# Fitting a helical minibinder to the glycine cleavage H protein

The binder covered a patch of the bacterial glycine cleavage system H protein where two valines and a phenylalanine lay among acidic side chains from neighbouring strands, loops and helices. It was a minibinder of 64 residues that presented two helices to this surface. Nothing here was measured in an experiment: both the structures and the effects on binding were computed.

Target sequence: MSITEKILCSKSHEFLLDNGDNTFTIGLTDYAVEQLGDIVFLELPEVDTEYKKGETFATIESVKAASEIYMPISGKIIEINEEAVDSPEILNEDSYEKGWLVKIEATGDAANEQNDLLEYEDYKEELE

Starting binder: PSREELERIERELWDIFYALRDILAIVRKAGAQKDPELGRIYEELKRRIRAVIGMIAIVVEMLQ

Co-folded model of the target and the binder:
């Protein structure tokens, strides 16, 4: 199963991967990274910070544009991708396996909060 | 300005950008989240990096 068959996507272009233990991996879709262009700066939160669904938890910047990155479900940060902070261009190589941003432990009703997220193929259809 | 001069400016700005990003990584790994003095340096470095990105963006636009 490819990684895109396992993720849910928000309308703001964040992906959510269920790790199977009430933890989730969060990053940006390949579409979002493509729209930004070459990534030069990434700011991630501190571990143990808690965010509600929809809150800005990170920022990302290219020479062309800057964007806020929003929490797709409520959760507490348990891990950040240190390599992505140090070398943000890895997001341009692979936004999923190499370019994930944070791992969280869900703090809200994760099943209910995922209801407005789309499987990758449905998400891609809405980008038209 | 000549195209050559603008290209030189862009190269020098990229050199500055990467140097600042390297220092930022060092300061973060040294404990900027726990040490208030390193935290202040970390926040200042971030501001400087964003300023350099802004200058690069200007030069890139001029080269179009």
């Amino acid at each position: 199963m490819s990684i895109t068959e396992k993720i849910l996507c928000s309308k703001s272009h964040e992906f959510l991967l269920d790790n199977g233990d009430n933890t989730f991996t969060i990053g940006l879709t390949d579409y979002a990274v493509e729209q930004l262009g070459d990534i030069v700066f990434l700011e991630l939160p501190e571990v143990d910070t808690e965010y509600k669904k929809g809150e800005t938890f990170a920022t990302i910047e290219s020479v062309k544009a800057a964007s806020e990155i929003y929490m797709p479900i409520s959760g507490k940060i348990i891990e950040i991708n240190e390599e992505a902070v140090d070398s943000p261009e890895i997001l341009n190589e692979d936004s999923y396996e190499k370019g994930w941003l944070v791992k969280i432990e869900a703090t809200g009703d994760a099943a209910n909060e995922q209801n407005d997220l789309l499987e990758y193929e449905d998400y891609k259809e809405e980008l038209e | 300005p000549s195209r050559e001069e603008l290209e030189r400016i862009e190269r020098e700005l990229w050199d500055i950008f990467y140097a600042l990003r390297d220092i930022l990584a060092i300061v973060r790994k040294a404990g900027a989240q726990k040490d208030p003095e390193l935290g202040r340096i970390y926040e200042e470095l971030k501001r400087r990096i964003r300023a350099v990105i802004g200058m690069i963006a200007i030069v890139v636009e001029m080269l179009q």

Initially, the binder's first helix reached target V40, V63 and the stretch from E82 to E89, while its second lay over target V40, F41, E43, E61 and V63. Each step was compared with the working design, the best found up to that point. All swaps were in the binder, and residues below are the binder's unless marked as the target's.

## 1. R21P and I49M

R21 rested on target P88 and formed a salt bridge with target E89, while I49 lay against target F41. Frankly, the mutant looked like a large step backward in predicted binding and was dropped. No reliable pose emerged. Proline removed the charge and probably disturbed the helix, though I49M may have contributed.

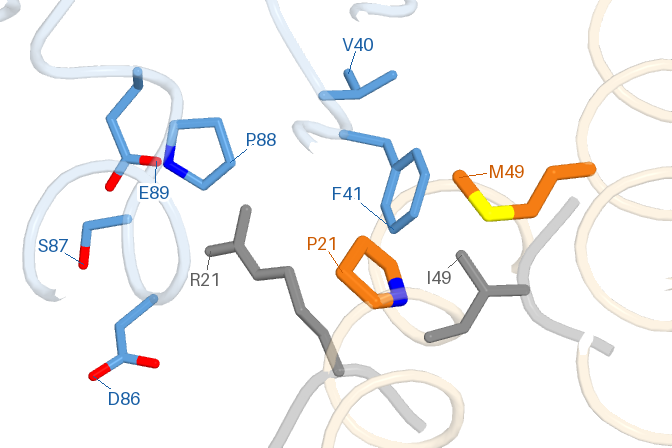
R21P and I49M near target F41, P88 and E89, with old side chains gray, new ones orange and target residues blue. Only one of the repeated predictions is pictured each time, with dashes for its possible hydrogen bonds; the text goes by what most predictions agree on, which may be fewer bonds.

## 2. L24N, K29H and Q33A

L24 grazed target F41, K29 paired with target D86, and Q33, in the loop, leaned on target E46. With these swaps, the predicted association seemed to deteriorate sharply, and none was kept. The binder could not be placed with confidence. A polar group beside the aromatic ring and the loss of a charge were both plausible costs.

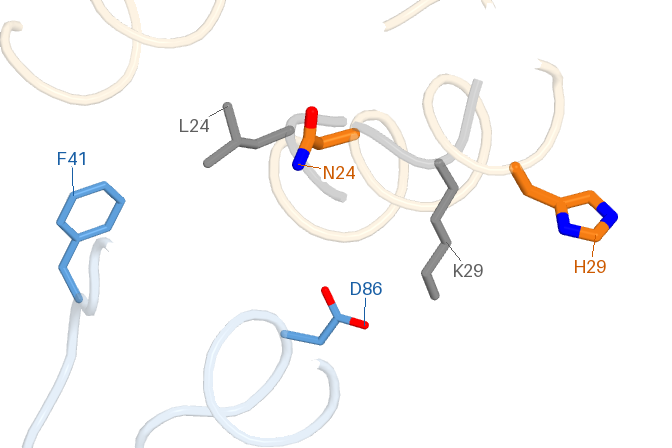
K29H and L24N near target F41 and D86, with the variant laid onto the earlier pose.

## 3. K29N and A57F

K29 formed a salt bridge with target D86, and A57 only just reached target V63. With both swaps in place, predicted binding fell, so the starting design stayed. The pose was too uncertain to show whether the missing charge or the new ring was responsible.

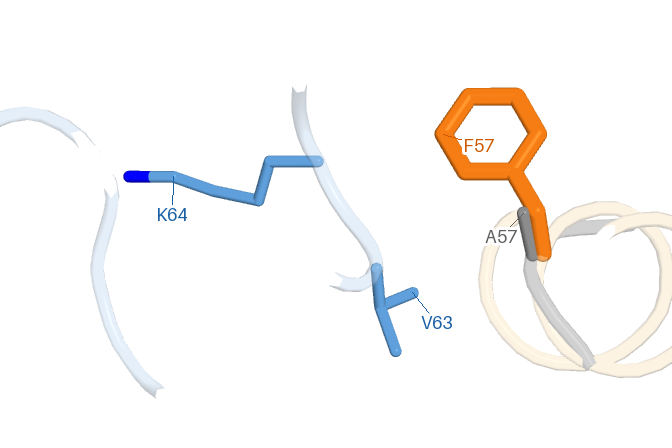
A57F near target V63 and K64, with the variant laid onto the earlier pose.

## 4. A25K and Q33S

A25 had only glancing contact with target D86, while Q33 lay against target E46. It seemed that the pair left predicted affinity higher, and both entered the working design. K25 settled against target D86, while S33 drew back from target E46. Lysine plausibly suited this acidic edge even without a salt bridge, although neither swap was tested alone. The gain came despite binder E43 approaching the like charge of target E43.

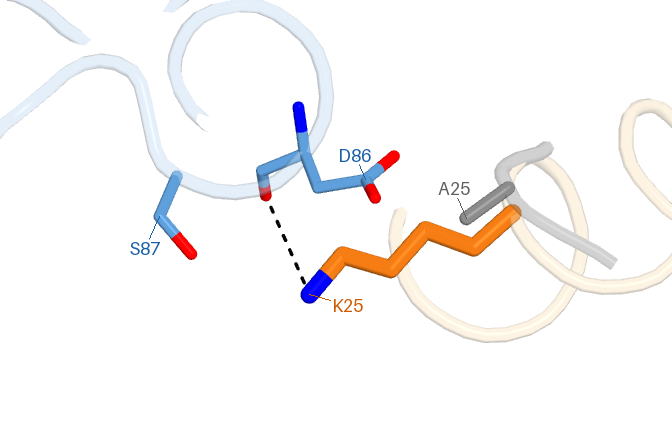
A25K beside target D86 and S87.

## 5. K25I and A57L

K25 rested on target D86, and A57 brushed target V63. The mutant looked like a step backward in the prediction and was set aside. Both new side chains packed against those same partners, but W14 lost target V40 and V63, and R50 lost its salt bridge to target E43. The added hydrophobic contact apparently came at the expense of the fit elsewhere.

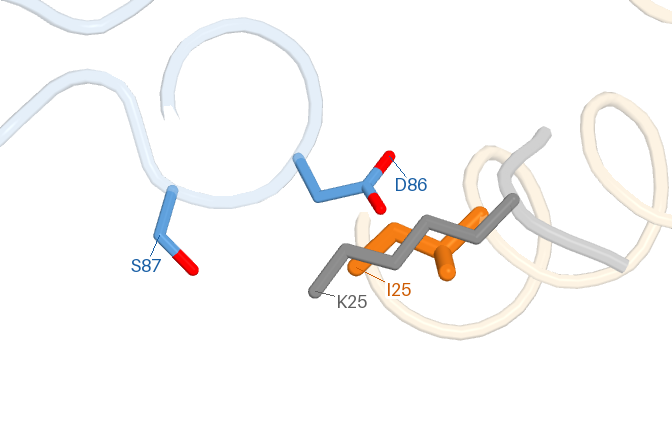
K25I beside target D86 and S87.

## 6. W14F and I49K

W14 covered target V40 and V63, and I49 sat against target F41. With these swaps, the modelled association seemed to deteriorate greatly, and both were discarded. No dependable pose was found. The likelier culprit was I49K, which put a charge where a hydrophobic side chain had met the ring.

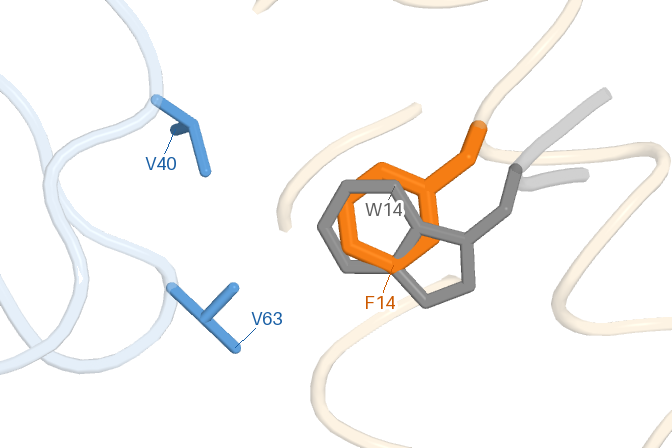
W14F beside target V40 and V63.

## 7. R21D, K46R and I53V

R21 paired with target E89, K46 lay across target F41 and paired with target E43, and I53 touched target V40. With the three swaps in place, computed binding fell steeply, leaving the working design unchanged. The binder had no convincing placement. Aspartate at position 21 probably turned attraction to the acidic surface into repulsion, though its effect was not isolated.

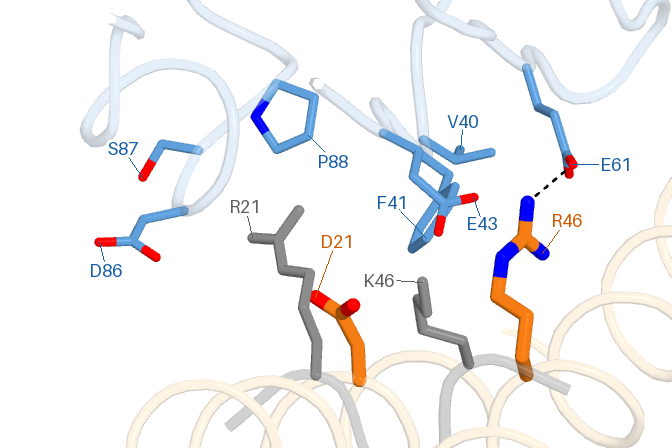
K46R and R21D near target F41, E43, D86 and P88.

## 8. R21W and R50S

R21 bridged to target E89. R50 lay on target F41, paired with target E43 and E61, and hydrogen-bonded to target T59. The swaps appeared to leave predicted affinity far lower and were rejected. No trustworthy pose remained, plausibly because each helix had lost a charged anchor.

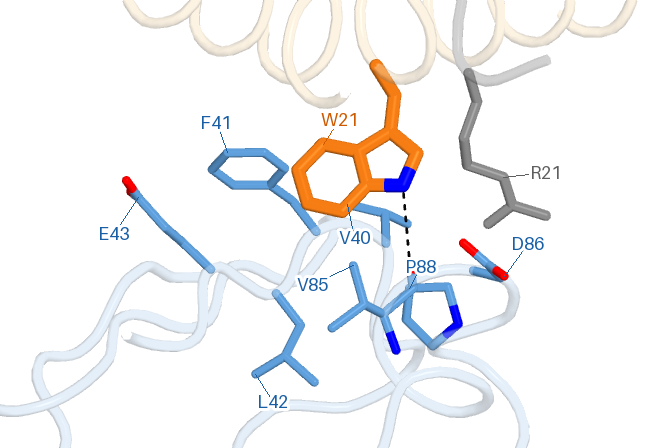
R21W near target V40, F41, D86 and P88.

## 9. F17L and A57R

F17 packed against target V40, while A57 scarcely met target V63. This mutant looked like an improvement in predicted binding and became the working design. L17 kept the contact with target V40. R57 lay along target V63, formed a salt bridge with target E61 and hydrogen-bonded to the backbone of target S62 and V63.

Elsewhere, R21 gained contact with target P88 and a backbone hydrogen bond to target V40, and L24 closed onto target F41. Arginine's long stem and polar tip offered a likely explanation, though the smaller residue at 17 may also have helped the helix settle.

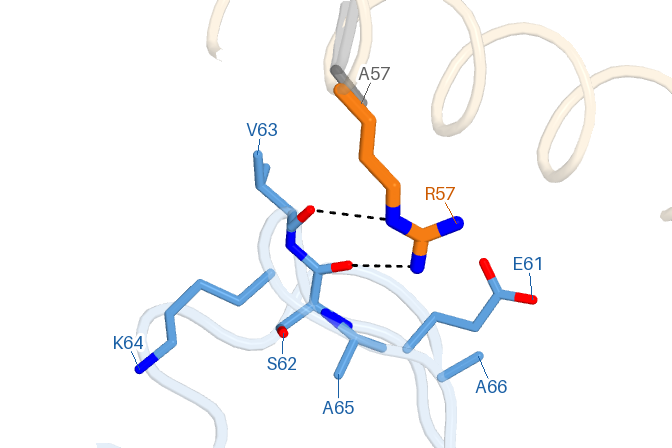
A57R beside target E61, S62, V63 and A65.

## 10. K25A, K34R and R57S

K25 touched target D86, K34 had no lasting partner, and R57 engaged target E61, S62 and V63. With these swaps, the predicted association seemed to weaken, and none was retained. A25 hardly reached target D86, and S57 kept only a backbone hydrogen bond to target V63. The shorter side chains probably lacked the reach and charge that suited these sites.

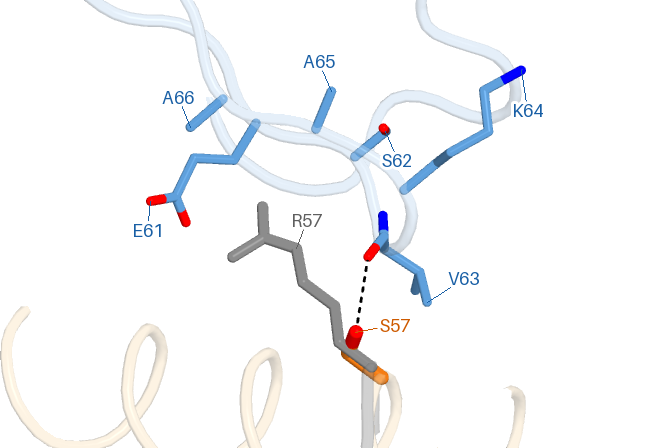
R57S beside target E61, S62 and V63.

## 11. W14Y, L17I and R21K

W14 touched target V40 and V63, L17 touched target V40, and R21 linked the target's V40 backbone, P88 and E89. With the swaps in place, predicted binding fell sharply, and the variant was dropped. I17 held its contact, but Y14 lost target V40, K21 lost the salt bridge, and V60 left target V63. Lysine perhaps could not span as many partners as arginine's branched tip.

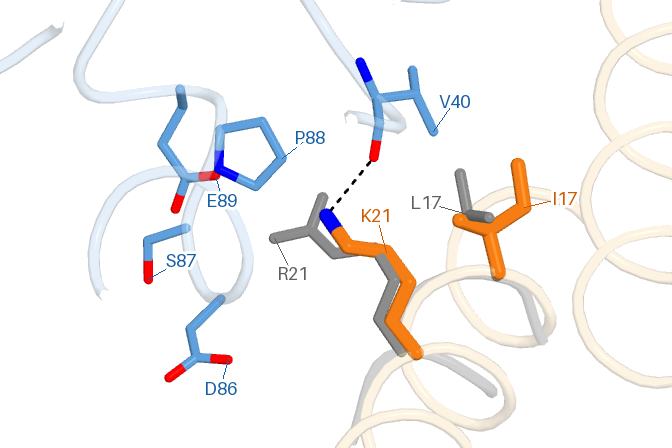
R21K and L17I near target V40, P88 and E89.

## 12. W14F, R40E and V60I

W14 lay over target V40 and V63, binder R40 made no steady contact, and V60 touched target V63. It seemed that the swaps left computed affinity higher, and all three were carried forward. F14 only skimmed the valines, I60 packed against target V63, and R57 gained target A65. However, R50 left target F41, I56 left target V63, and R57 lost its hydrogen bond to that valine. This mixed exchange did not clearly explain the gain.

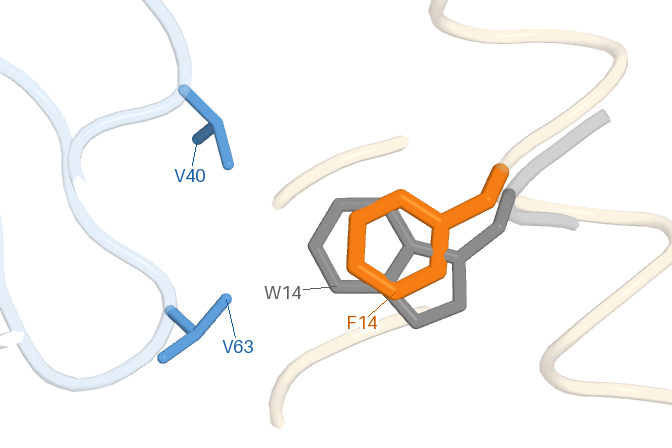
W14F beside target V40 and V63.

## 13. L24M and R57M

L24 rested on target F41, while R57 ran along the target from E61 to A65. The mutant looked like a major setback in the prediction and was not kept. M24 still met target F41, although I53 no longer did, and M57 touched only target V63. Methionine could not reproduce arginine's salt bridge and backbone hydrogen bonds, which probably accounted for much of the loss.

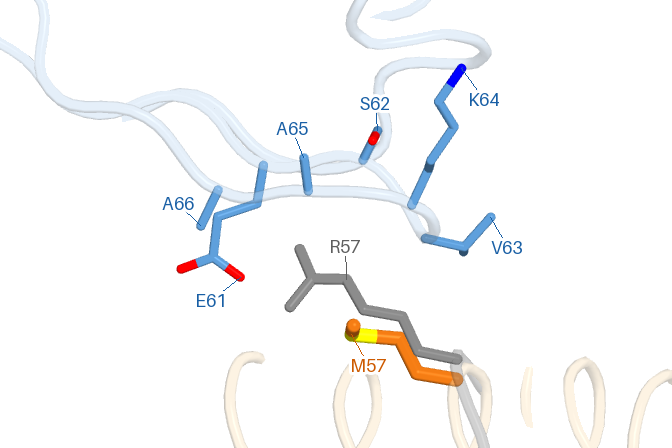
R57M beside target E61, S62, V63 and A65.

## 14. R21N and R28M

R21 engaged target V40, P88 and E89, and R28 paired with target E82 and D86. With these swaps, the computed association seemed to deteriorate severely, so the working design stood. N21 kept the backbone hydrogen bond to target V40, but M28 found no steady partner, and R50 lost its links to target E43 and T59. Removing two positive charges from this acidic region was the likely cause.

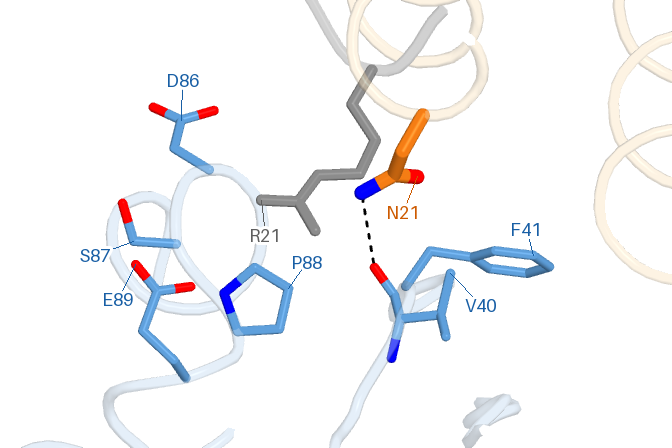
R21N near target V40, P88 and E89.

## 15. L24E, K25R and G54I

L24 lay against target F41 and K25 against target D86, while G54 had no regular contact. With the swaps in place, predicted binding fell a long way, and all were abandoned. No pose could be trusted. Glutamate probably suited neither the ring nor the surrounding acids, and isoleucine may have crowded the space at 54.

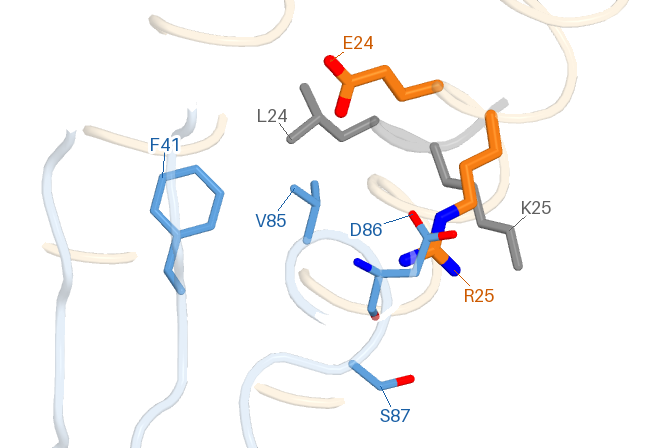
K25R and L24E near target F41 and D86, with the variant laid onto the earlier pose.

## 16. K25R and R28W

K25 touched target D86, and R28 formed salt bridges with target E82 and D86. The pair appeared to leave expected affinity much lower and was rejected. W28 rested on target V85, without either salt bridge. R25 bonded to the backbone of target D86 and paired with target E89, while R21 lost that acid, target P88 and its backbone hydrogen bond. The new arginine may have displaced its neighbour instead of reinforcing it.

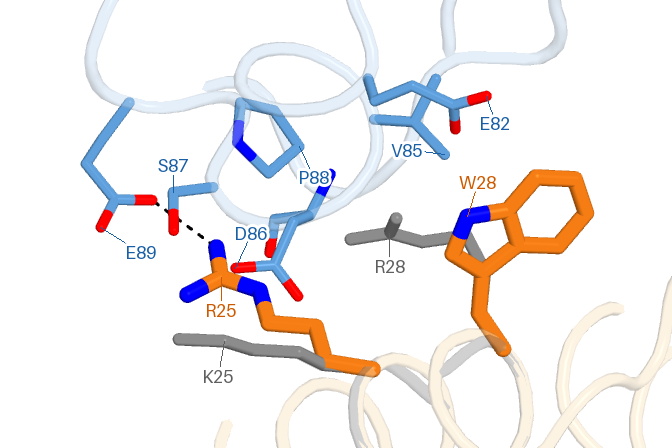
R28W and K25R near target E82, V85, D86 and E89, with the old binder laid onto the new pose.

## 17. S33K and K46R

S33 grazed target E46, while K46 lay on target F41 and paired with target E43. The mutant looked like a step backward in modelled binding and was set aside. K33 gained a salt bridge with target E46, and R46 kept target E43 but lost target F41. An ion pair at the rim was perhaps worth less than packing on the ring.

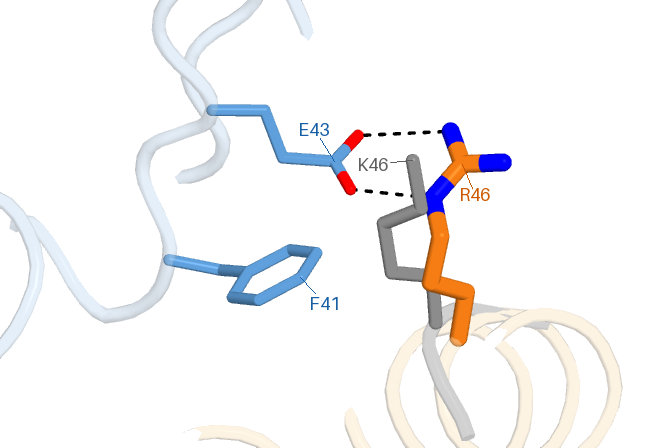
K46R beside target F41 and E43.

## 18. L24V and R50K

L24 touched target F41, and R50 connected target E43, T59 and E61. With these swaps, the predicted association seemed to deteriorate, and neither was adopted. V24 lost steady contact, and K50 kept only the salt bridge to target E43. Both replacements preserved the chemical class but apparently lacked the reach or shape of the originals.

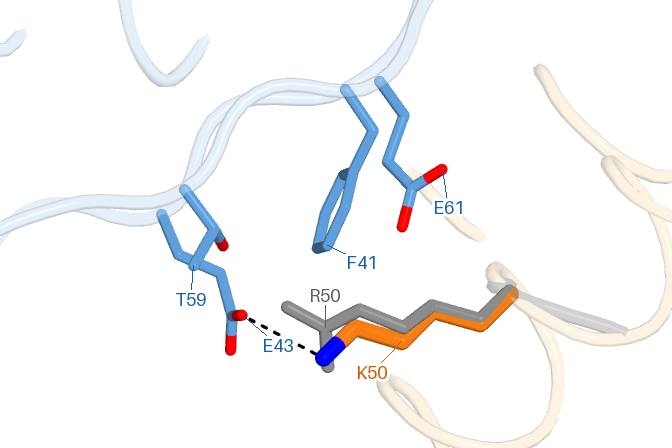
R50K near target F41, E43, T59 and E61.

## 19. F14W, R21K and S33H

F14 skimmed target V40 and V63, R21 held target V40, P88 and E89, and S33 brushed target E46. With the swaps in place, computed binding fell heavily, and the working design was retained. W14 regained both valines, but L17 lost target V40, H33 had no steady partner, and K21 kept only its backbone hydrogen bond. As in step 11, lysine's failure to pair with target E89 was a likely contributor.

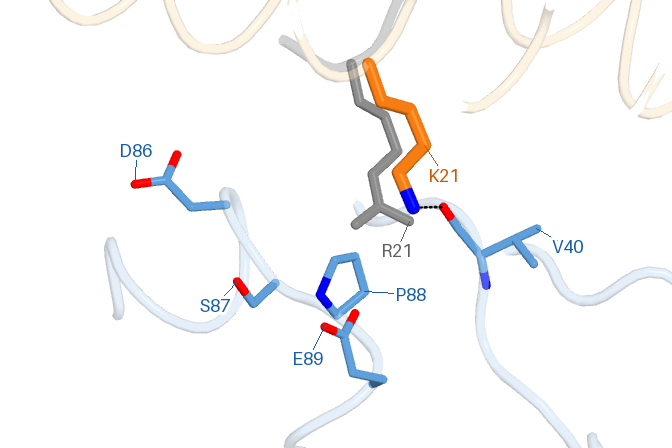
R21K near target V40, P88 and E89.

## The resulting design and the target's preferences

The best design came from step 12 and was predicted to bind far better than the start, with a confidently modelled interface. It carried W14F, F17L, A25K, Q33S, R40E, A57R and V60I.

Final binder: PSREELERIERELFDILYALRDILKIVRKAGASKDPELGEIYEELKRRIRAVIGMIRIVIEMLQ

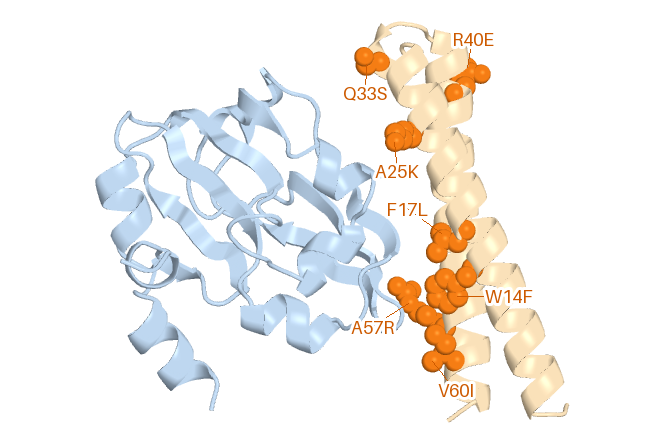
The final complex, with the target pale blue, the binder pale orange and side chains that differ from the start as orange spheres.

The predictions favored a hydrophobic centre bordered by long, positively charged side chains. Aliphatic residues carried that centre: L17 on target V40, L24 and I49 on target F41, I53 on both, and I60 on target V63.

Around it, they favored arginine where one side chain could serve several partners. R21 joined the target's V40 backbone, P88 and E89, and R28 paired with target E82 and D86. R50 linked target E43, T59 and E61, while R57 tied target E61 to the nearby backbone. Lysine suited position 25, beside target D86, and position 46, across target F41 and E43.

Because swaps always came in groups, these individual preferences remained inferences. The predictions argued against replacing any of the four arginines, even with lysine at 21 or 50, against shortening L24, and against putting polar or charged residues at 24 or 49, where the target offered an aromatic ring.